# Designing an antibody Fv against a RING-type protein

The target is a RING-type domain-containing protein from Haplochromini.

Target sequence: MAAASALVSEDSLLCPVCLSVFTKPVSIPCGHNFCMNCITDYWSTLSVLQCPLCKETFYTRPLLRVNPVIKC

Starting VH and VL, each numbered sequentially: VH: QVQLQESGPELVKPGASVKISCKASGYSFTRSAFSWVKQSNGKSLEWIGIINPLIDLTNYNQKFKGKATLTVDQASSTAYMQLNSLTSEDSAVYYCVRRSVEDEGAMYWGQGTTLTVSS VL: DIVLTQSPSSIYASLGERVTLTCKASQDVSYNLNWFQQKPGKSPKTLIYRTSNLLDGVPSRFSGGGSGQDYSLTISSLEFEDIGIYYCLQGNTFPYTFGGGTRLEIK

In silico complex, binder last:
């Protein structure tokens, strides 16, 4: 498997969905971070709520709050 | 250096299918997302869809569901768009558009593929 | 779908003039607004991504700004090479959508 540390360190400021620096970043229960709009749009395409990166499934829709610590 | 090389012009008959390629170089392919854009009559621009291998996402503009199929081949660093059941309305220039981590999500355009569907 | 309305549809300006183009979105696009230029017979060239970030190699006379639903592209001093059509593109909400373009011509 490719080195996850390079992806994490270089991508810690970037949303995996839009591949841009976070806008209104949110953390979800698995600990992964996304733009609020990006994760909302991603979940709108699925019947099951899951993390785009690790695929952890959530029983109920997570409460999303903007996390200002993630922004650079 | 960042380069997107699309496949050459296509002349096809109505009812056929075509597969347009977009070969990427200079970046990690799996850290890139590829959009496809149709430009009709040199002006009208329409986003067809996006494929993002990093998160296993493919999303289509509703207008192009059933018309377009987006895939990637990581081994050859190539994104593909297949267009089915072609009609003269599919005649256009088609662009691939790449965003990557290395460019902070900046958008880079391929040179375009001209598709002509002749009756 | 988010509608992007560009104005004006055409600009006819003199060399050295300051030119401002606008793009109004029907909904908040949260800074995910991009600008690109297209010359006849050529592929598009991105100028500005995410509101105000200049793509490498784009002259510094280009700048972008705005927020929410209202965005602009400014050319501080118009040059001959700036002739072409300018489009905005929102990347905030699927499906991504384009403005209708602003044609820029020089006297």
């Amino acid at each position: 498997m490719a080195a996850a540390s390079a992806l994490v360190s270089e991508d810690s400021l970037l949303c995996p969905v839009c591949l841009s620096v976070f806008t209104k970043p949110v953390s979800i229960p698995c600990g992964h971070n996304f733009c609020m709009n990006c994760i909302t749009d991603y979940w709108s395409t699925l019947s099951v709520l899951q993390c785009p990166l690790c695929k952890e499934t959530f029983y109920t829709r997570p409460l999303l709050r903007v996390n200002p610590v993630i922004k650079c | 250096q960042v380069q997107l090389q699309e496949s050459g012009p296509e002349l096809v008959k109505p009812g056929a299918s075509v597969k347009i390629s977009c070969k990427a170089s200079g970046y990690s392919f799996t850290r890139s997302a590829f959009s496809w854009v149709k430009q009709s009559n040199g002006k009208s621009l329409e986003w067809i869809g996006i494929i993002n291998p990093l998160i296993d996402l493919t999303n289509y503009n509703q207008k192009f569901k059933g018309k377009a199929t987006l895939t990637v081949d990581q081994a050859s660093s190539t994104a593909y768009m297949q267009l089915n059941s072609l009609t003269s309305e599919d005649s256009a220039v088609y662009y691939c558009v790449r965003r990557s981590v290395e460019d902070e999500g900046a958008m880079y355009w391929g040179q375009g593929t001209t598709l002509t569907v002749s009756s | 779908d988010i509608v992007l309305t560009q104005s004006p549809s055409s600009i006819y300006a003199s060399l050295g003039e300051r030119v401002t183009l606008t793009c109004k979105a029907s909904q908040d696009v949260s800074y995910n607004l991009n600008w690109f230029q297209q010359k006849p017979g050529k592929s598009p060239k991105t100028l500005i991504y995410r509101t105000s970030n200049l793509l490498d190699g784009v002259p510094s006379r280009f700048s972008g700004g705005g927020s929410g639903q209202d965005y602009s592209l400014t050319i501080s001093s118009l040059e001959f090479e700036d002739i072409g059509i300018y489009y905005c593109l929102q990347g905030n909400t699927f499906p991504y959508t384009f403005g209708g373009g602003t044609r820029l011509e020089i006297k």

All structures and binding effects here are computational predictions, not laboratory measurements.

## Variant 1

Problem: The template, meaning the best design so far, is initially the starting Fv. VH L54K, I55V and G105R would impair its predicted recognition of the target. True?

Solution: True, predicted recognition is impaired, so the template stays. In the template, VH L54 rests against target L7, and VH I55 against target P16, V17 and P52. Adding charge and trimming a side chain may spoil this nonpolar fit, but the variant has no reliable pose to confirm it.

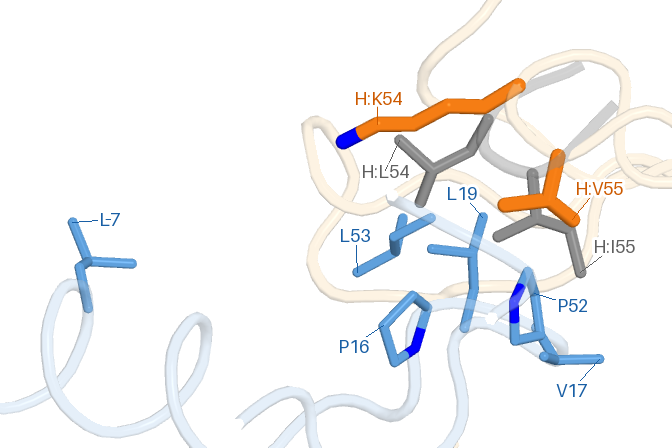
VH I55V and L54K near target L7, P16, V17 and P52, with old side chains gray, new ones orange and target residues blue. Each close-up shows one of several predicted models, with close polar atoms joined by dashes; the text goes by what most predictions agree on, which may be fewer bonds.

## Variant 2

Problem: Are VH L54S, D56G and S100F deleterious to predicted binding?

Solution: Yes, deleterious. VH D56 and S100 only graze target K55 and L19, whereas VH L54 supplies a hydrophobic contact with target L7. Small, polar serine is probably a poor substitute, though the variant cannot be placed with confidence.

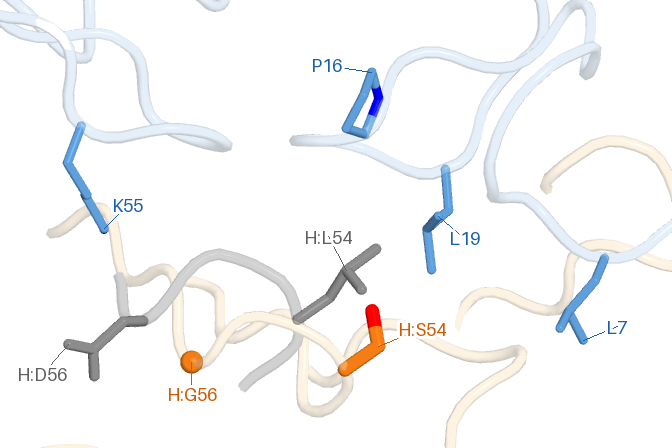
VH L54S and D56G with target L7, P16, L19 and K55.

## Variant 3

Problem: Is predicted binding worse or better with VH R31Y, VH G105H and VL R50Q?

Solution: Worse, and no dependable pose emerges. Tyrosine cannot reproduce the salt bridge from VH R31 to target D11. Histidine may crowd the backbone hydrogen bond between VH G105 and target L19. VL R50 only brushes target S20 and V21 in the template.

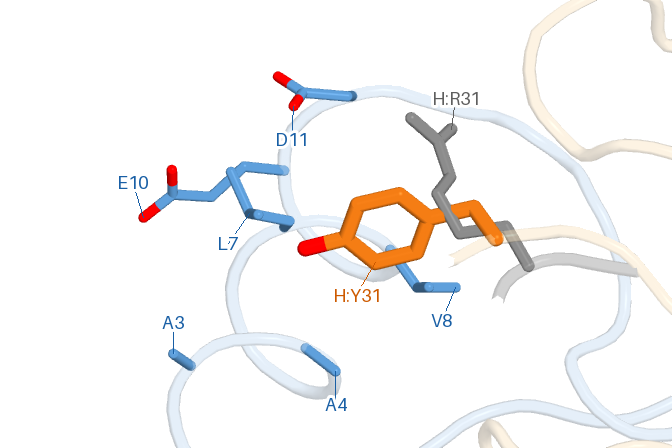
VH R31Y with target L7, V8, E10 and D11.

## Variant 4

Problem: Is the variant with VH N52I, VH V101A and VL N92G a weaker or stronger predicted partner?

Solution: Weaker, it appears. VH N52 hydrogen-bonds to the backbone of target P16 and V17, and VL N92 to target N37; neither replacement has a polar side chain. Alanine also offers less surface where VH V101 meets target D11 and L14. With the pose uncertain, any of these could matter.

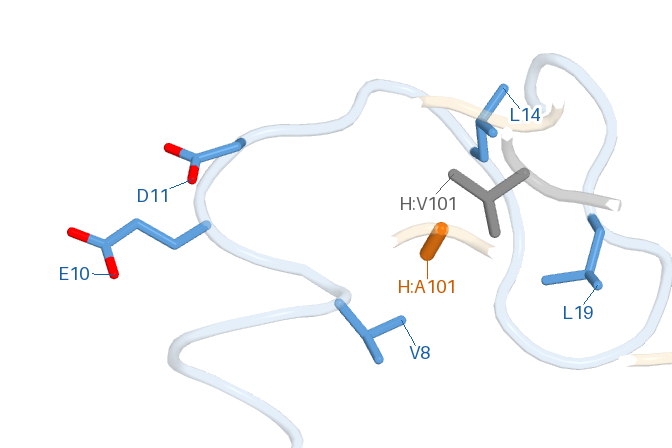
VH V101A with target D11, L14 and L19.

## Variant 5

Problem: Do VH L57P, VH R99Y and VL F94V enhance predicted affinity over the template?

Solution: No, it is diminished. The edits put at risk VH L57's packing against target Y42 and VH R99's hydrogen bond to target S20, while VL F94 only skims target D41. Proline may also distort CDR-H2, but the new contacts cannot be resolved.

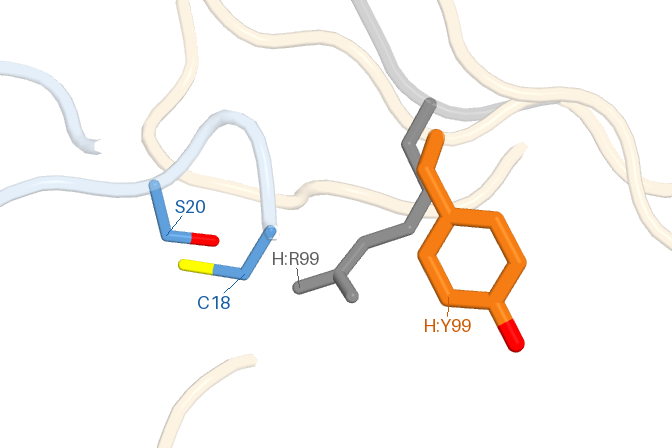
VH R99Y, overlaid on the template's pose, with target C18 and S20.

## Variant 6

Problem: Can the variant with VH R31I, A33I and D56W out-bind the template in the model?

Solution: No, it falls short and finds no convincing pose. Isoleucine at VH 31 removes the charge that pairs with target D11. The other edits add bulk at the margins of target L19 and K55, evidently without making up the difference.

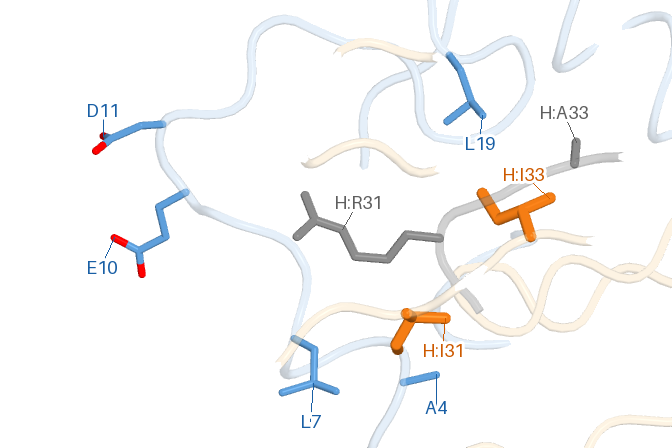
VH R31I and A33I with target L7, D11 and L19.

## Variant 7

Problem: VH P53L, L57Y and E104Y would impair predicted recognition. True?

Solution: Not true; predicted recognition improves greatly, and this variant becomes the template. VH Y57 keeps leucine's contact with target Y42, reaches target L46 and hydrogen-bonds to target T45. VH Y104 lies against target L14, whereas glutamate only grazed target L19 and S20. Both rings plausibly suit these largely nonpolar surfaces.

Elsewhere, VH L54 and V101 gain contact with target L19, and VH I55 with target L53. VH 53 makes no lasting contact before or after, but might reshape its loop, so the credit belongs to the three edits together.

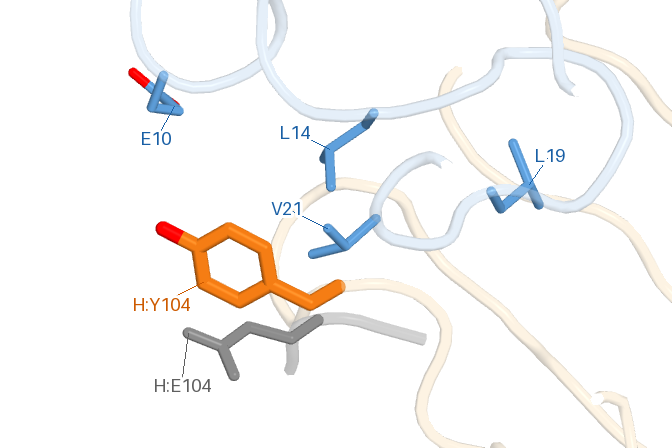
VH E104Y with target E10, L14, L19 and V21.

## Variant 8

Problem: Are VH R31K, VH D56E and VL N92L deleterious to predicted binding?

Solution: Yes, deleterious. VH K31 keeps the positive charge yet loses the salt bridge to target D11, suggesting that arginine's reach and shape matter. VL L92 gives up asparagine's hydrogen bonds to target N37. VH E56, like aspartate, hardly meets target K55. Contacts elsewhere are traded, including the loss of VH Y57's with target L46.

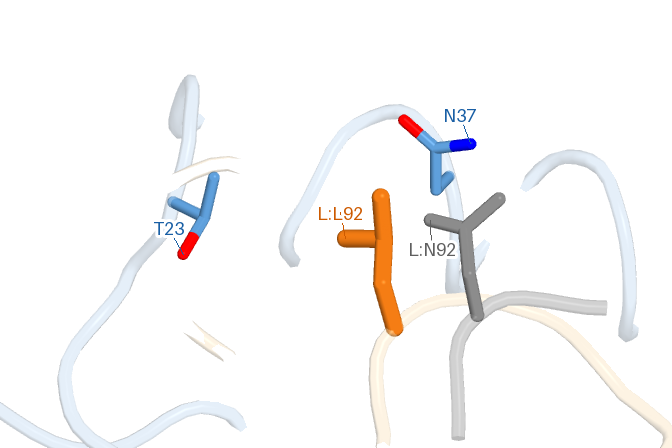
VL N92L with target T23 and N37.

## Variant 9

Problem: Is predicted binding worse or better with VH I55V, VH V101A and VL F94K?

Solution: Worse. VH V55 no longer reaches target V17, and VH A101 retains little of valine's packing against target L14 and L19. VH Y57 trades target T45 and L46 for V17 and D41. VL K94 gains a salt bridge to target D41, which apparently cannot offset the thinner hydrophobic contact.

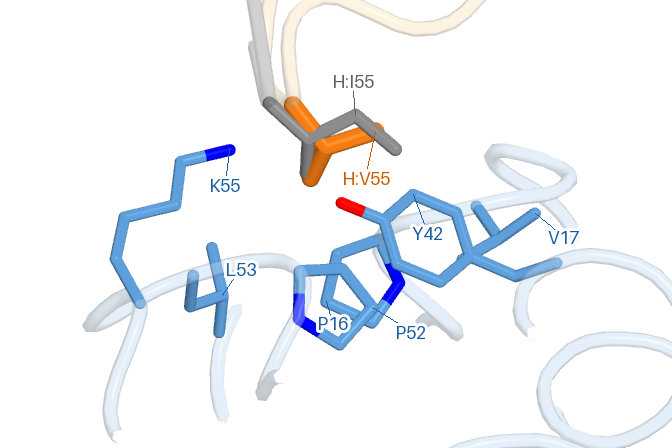
VH I55V with target P16, V17, P52 and L53.

## Variant 10

Problem: Is the variant with VH S32A, N52V and Y57T a weaker or stronger predicted partner?

Solution: Much weaker, it appears, with no trustworthy pose. Valine cannot supply VH N52's hydrogen bonds to the target backbone, and threonine is probably too short to span target Y42, T45 and L46. VH S32 has little contact to lose, only brushing target L19.

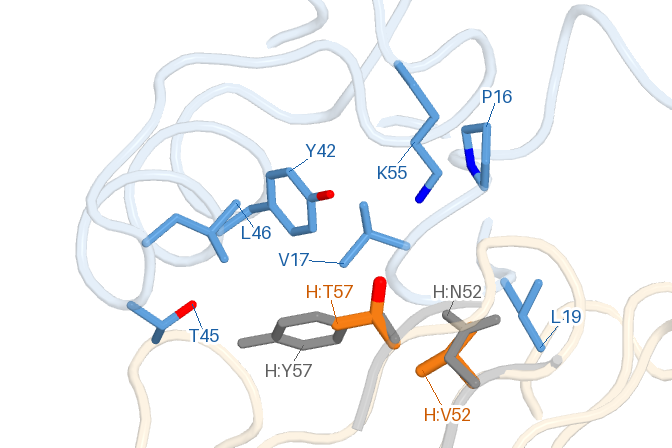
VH N52V and Y57T with target P16, V17, Y42, T45 and L46.

## Variant 11

Problem: Do VH R99T, Y104L and G105Y enhance predicted affinity over the template?

Solution: No, it is sharply diminished. VH T99 loses arginine's hydrogen bonds to target C18 and S20, and VH L104 moves from target L14 to L7 and E10. VH Y105 rests on target L14 and L19 but lacks glycine's backbone bond to the latter. The pose shifts and VH R31's salt bridge breaks, perhaps because the new ring prevents a close approach.

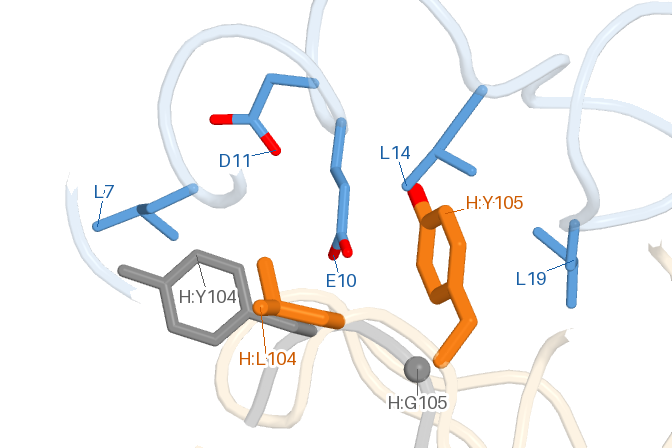
VH Y104L and G105Y with target L7, E10, L14 and L19, the template overlaid on the new pose.

## Variant 12

Problem: Can the variant with VH S32R, L54Y and G105S out-bind the template in the model?

Solution: No, it falls short. VH Y54 adds target L53 to its contacts with target P16 and L19, while VH R32 stays peripheral. VH S105 hydrogen-bonds to target S20, but the backbone bond to target L19 disappears, as does VH V101's packing there. Even a small side chain may be unwelcome at VH 105.

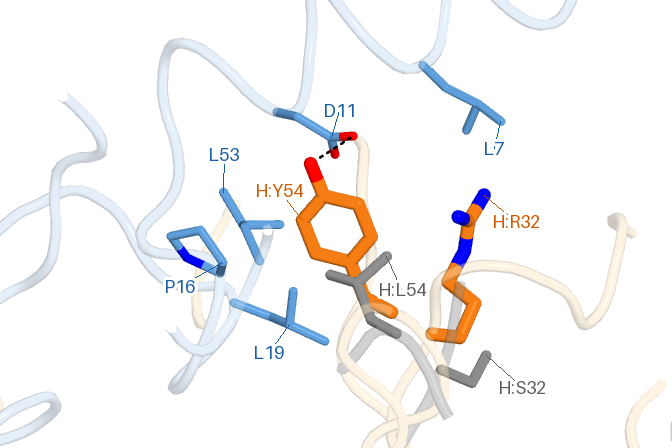
VH L54Y and S32R with target P16, L19 and L53.

## Variant 13

Problem: VH I55H, VH S100Y and VL F94Q would impair predicted recognition. True?

Solution: True, predicted recognition is severely impaired, and the pose becomes uncertain. VH I55 nestles among target P16, V17, P52 and L53, a greasy patch that likely suits polar histidine poorly. The variant also adds bulk at VH 100, near target L19, and removes the VL 94 ring that lies against target D41.

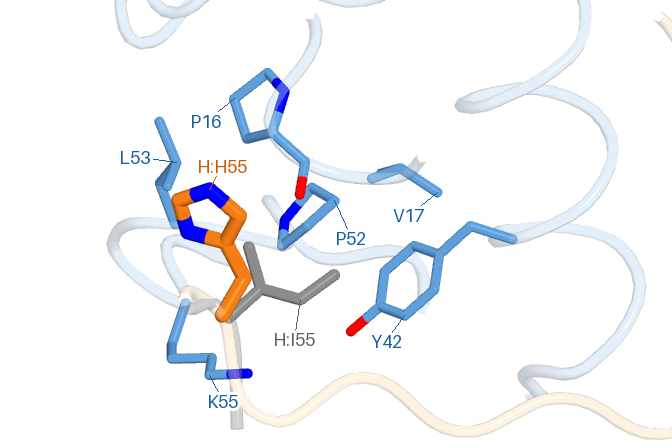
VH I55H with target P16, V17, P52 and L53.

## Variant 14

Problem: Are VH R31N, VH Y57K and VL F94Y deleterious to predicted binding?

Solution: Yes, deleterious. The Fv adopts a different pose, in which VH N31 and VL Y94 have no persistent contact, giving up target D11 and D41 respectively. VH K57 merely grazes target D41. Losing both the salt bridge and tyrosine's hold on target Y42, T45 and L46 may explain the move.

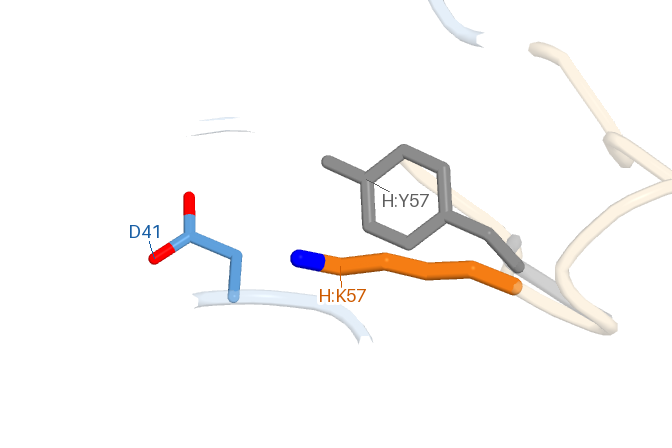
VH Y57K with target D41, the template overlaid on the new pose.

## Variant 15

Problem: Is predicted binding worse or better with VH I55H, Y57I and Y104M?

Solution: Far worse, with no credible pose. Histidine again enters the nonpolar site by target P16 and V17, and the rings covering target Y42, L46 and L14 are gone. Isoleucine and methionine remain hydrophobic, but neither has tyrosine's flat face or hydroxyl. The separate costs are unknown.

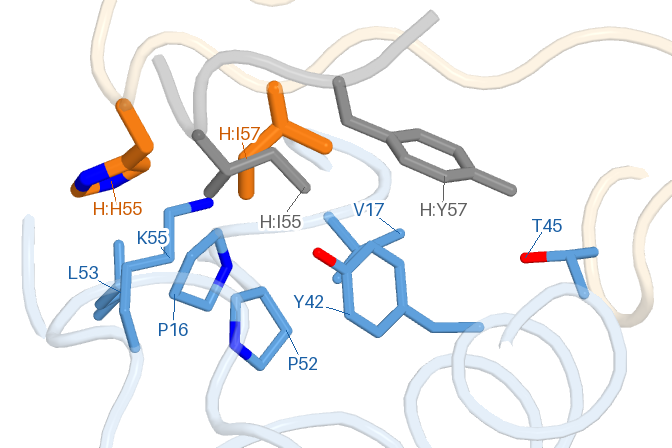
VH I55H and Y57I with target P16, V17, Y42, T45 and P52.

## Variant 16

Problem: Is the variant with VH L54N, VH Y57V and VL F94Y a weaker or stronger predicted partner?

Solution: Much weaker, it appears. VH V57 keeps target Y42 but loses T45 and L46, probably for lack of reach. VH N54 swaps packing on target P16 for a bond to its backbone, while VH N52 loses its own bond there. VL Y94 keeps target D41 and adds T45, without rescuing the variant.

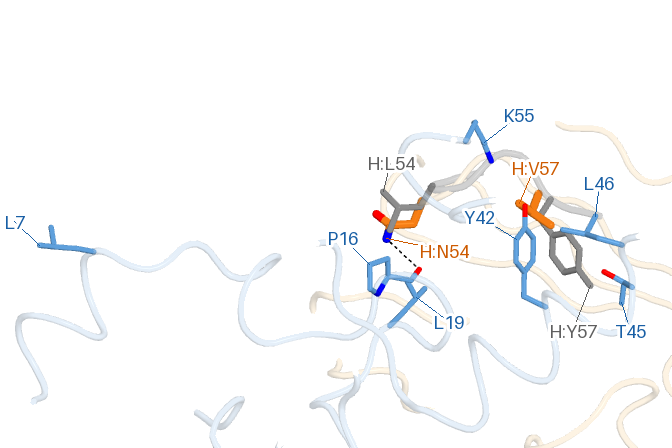
VH L54N and Y57V with target P16, L19, Y42, T45 and L46.

## Variant 17

Problem: Do VH V101L, VH E102D and VL F94T enhance predicted affinity over the template?

Solution: Yes, it is enhanced, and this variant becomes the template. VL T94 keeps the backbone hydrogen bond to target D41 and replaces ring packing with a second hydrogen bond, a natural match for a carboxylate. VH L101 meets target L14 and L19 as valine did, perhaps more snugly. VH 102 stays clear of the target, and VH R99 loses its bond to target C18. No single edit can be credited.

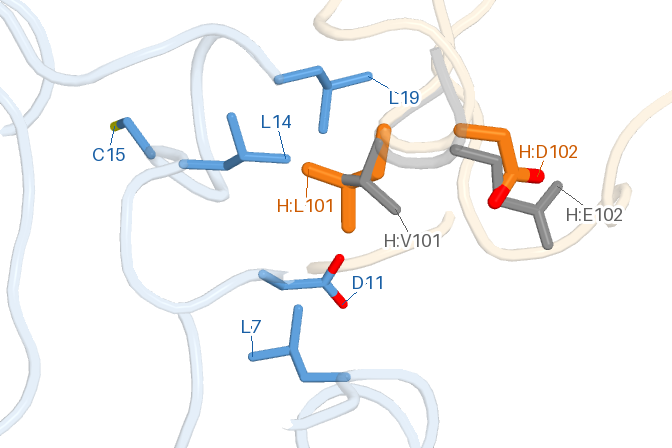
VH V101L and E102D with target D11, L14 and L19.

## Variant 18

Problem: Can the variant with VH I55V, VH Y57L and VL Y31F out-bind the template in the model?

Solution: No, it falls far short, and the pose shifts. VH V55 keeps target P16, V17 and P52 but loses Y42, L53 and the backbone bond to K55. VH L57 loses all of tyrosine's contacts, and VL F31 loses a faint one with target T23. Chemically mild edits thus seem costly where CDR-H2 fits closely.

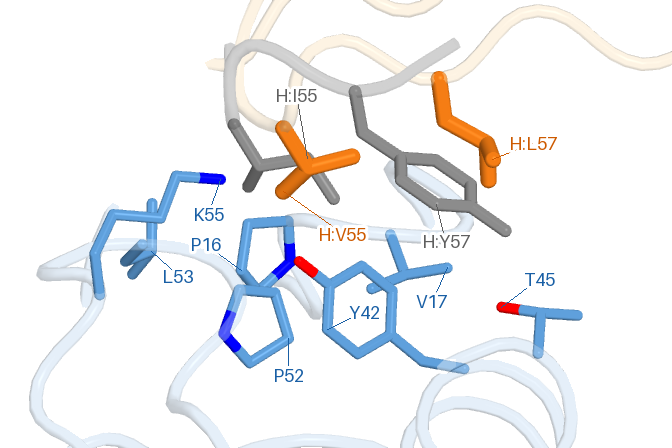
VH I55V and Y57L with target Y42, T45, P52, L53 and K55.

## What the predictions favor

Variant 17 is the best overall, with a confidently modelled interface and far better predicted binding than the start. It carries VH P53L, L57Y, V101L, E102D and E104Y, plus VL F94T.

Final sequence: VH: QVQLQESGPELVKPGASVKISCKASGYSFTRSAFSWVKQSNGKSLEWIGIINLLIDYTNYNQKFKGKATLTVDQASSTAYMQLNSLTSEDSAVYYCVRRSLDDYGAMYWGQGTTLTVSS VL: DIVLTQSPSSIYASLGERVTLTCKASQDVSYNLNWFQQKPGKSPKTLIYRTSNLLDGVPSRFSGGGSGQDYSLTISSLEFEDIGIYYCLQGNTTPYTFGGGTRLEIK

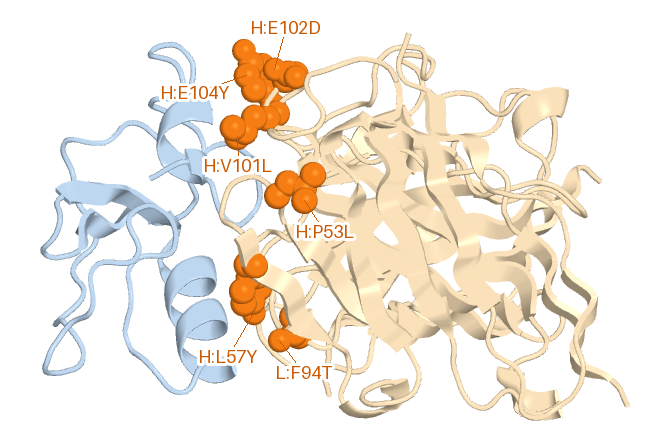
The final complex, with the target pale blue, the Fv pale orange and side chains that differ from the start as orange spheres.

Because every variant combines edits, preferences at single positions are inferences. The predictions favor hydrophobic coverage from VH: L54 on target L7, P16 and L19, I55 in the patch around target V17 and P52, and L101 and Y104 on target L14. At VH 57 they favor tyrosine, which spans target Y42 and L46 while hydrogen-bonding to target T45.

Polar partners complete the site: VH R31 for target D11, VH N52 for the backbone of target P16 and V17, VH R99 and VL R50 for target S20, VL N92 for target N37, and VL T94 for target D41. Glycine at VH 105 appears to let the backbone approach target L19.

The predictions discourage shrinking VH 55, 57 or 101, putting polar or charged side chains at VH 54 or 55, adding any side chain at VH 105, and replacing the arginines and asparagines that make these polar contacts.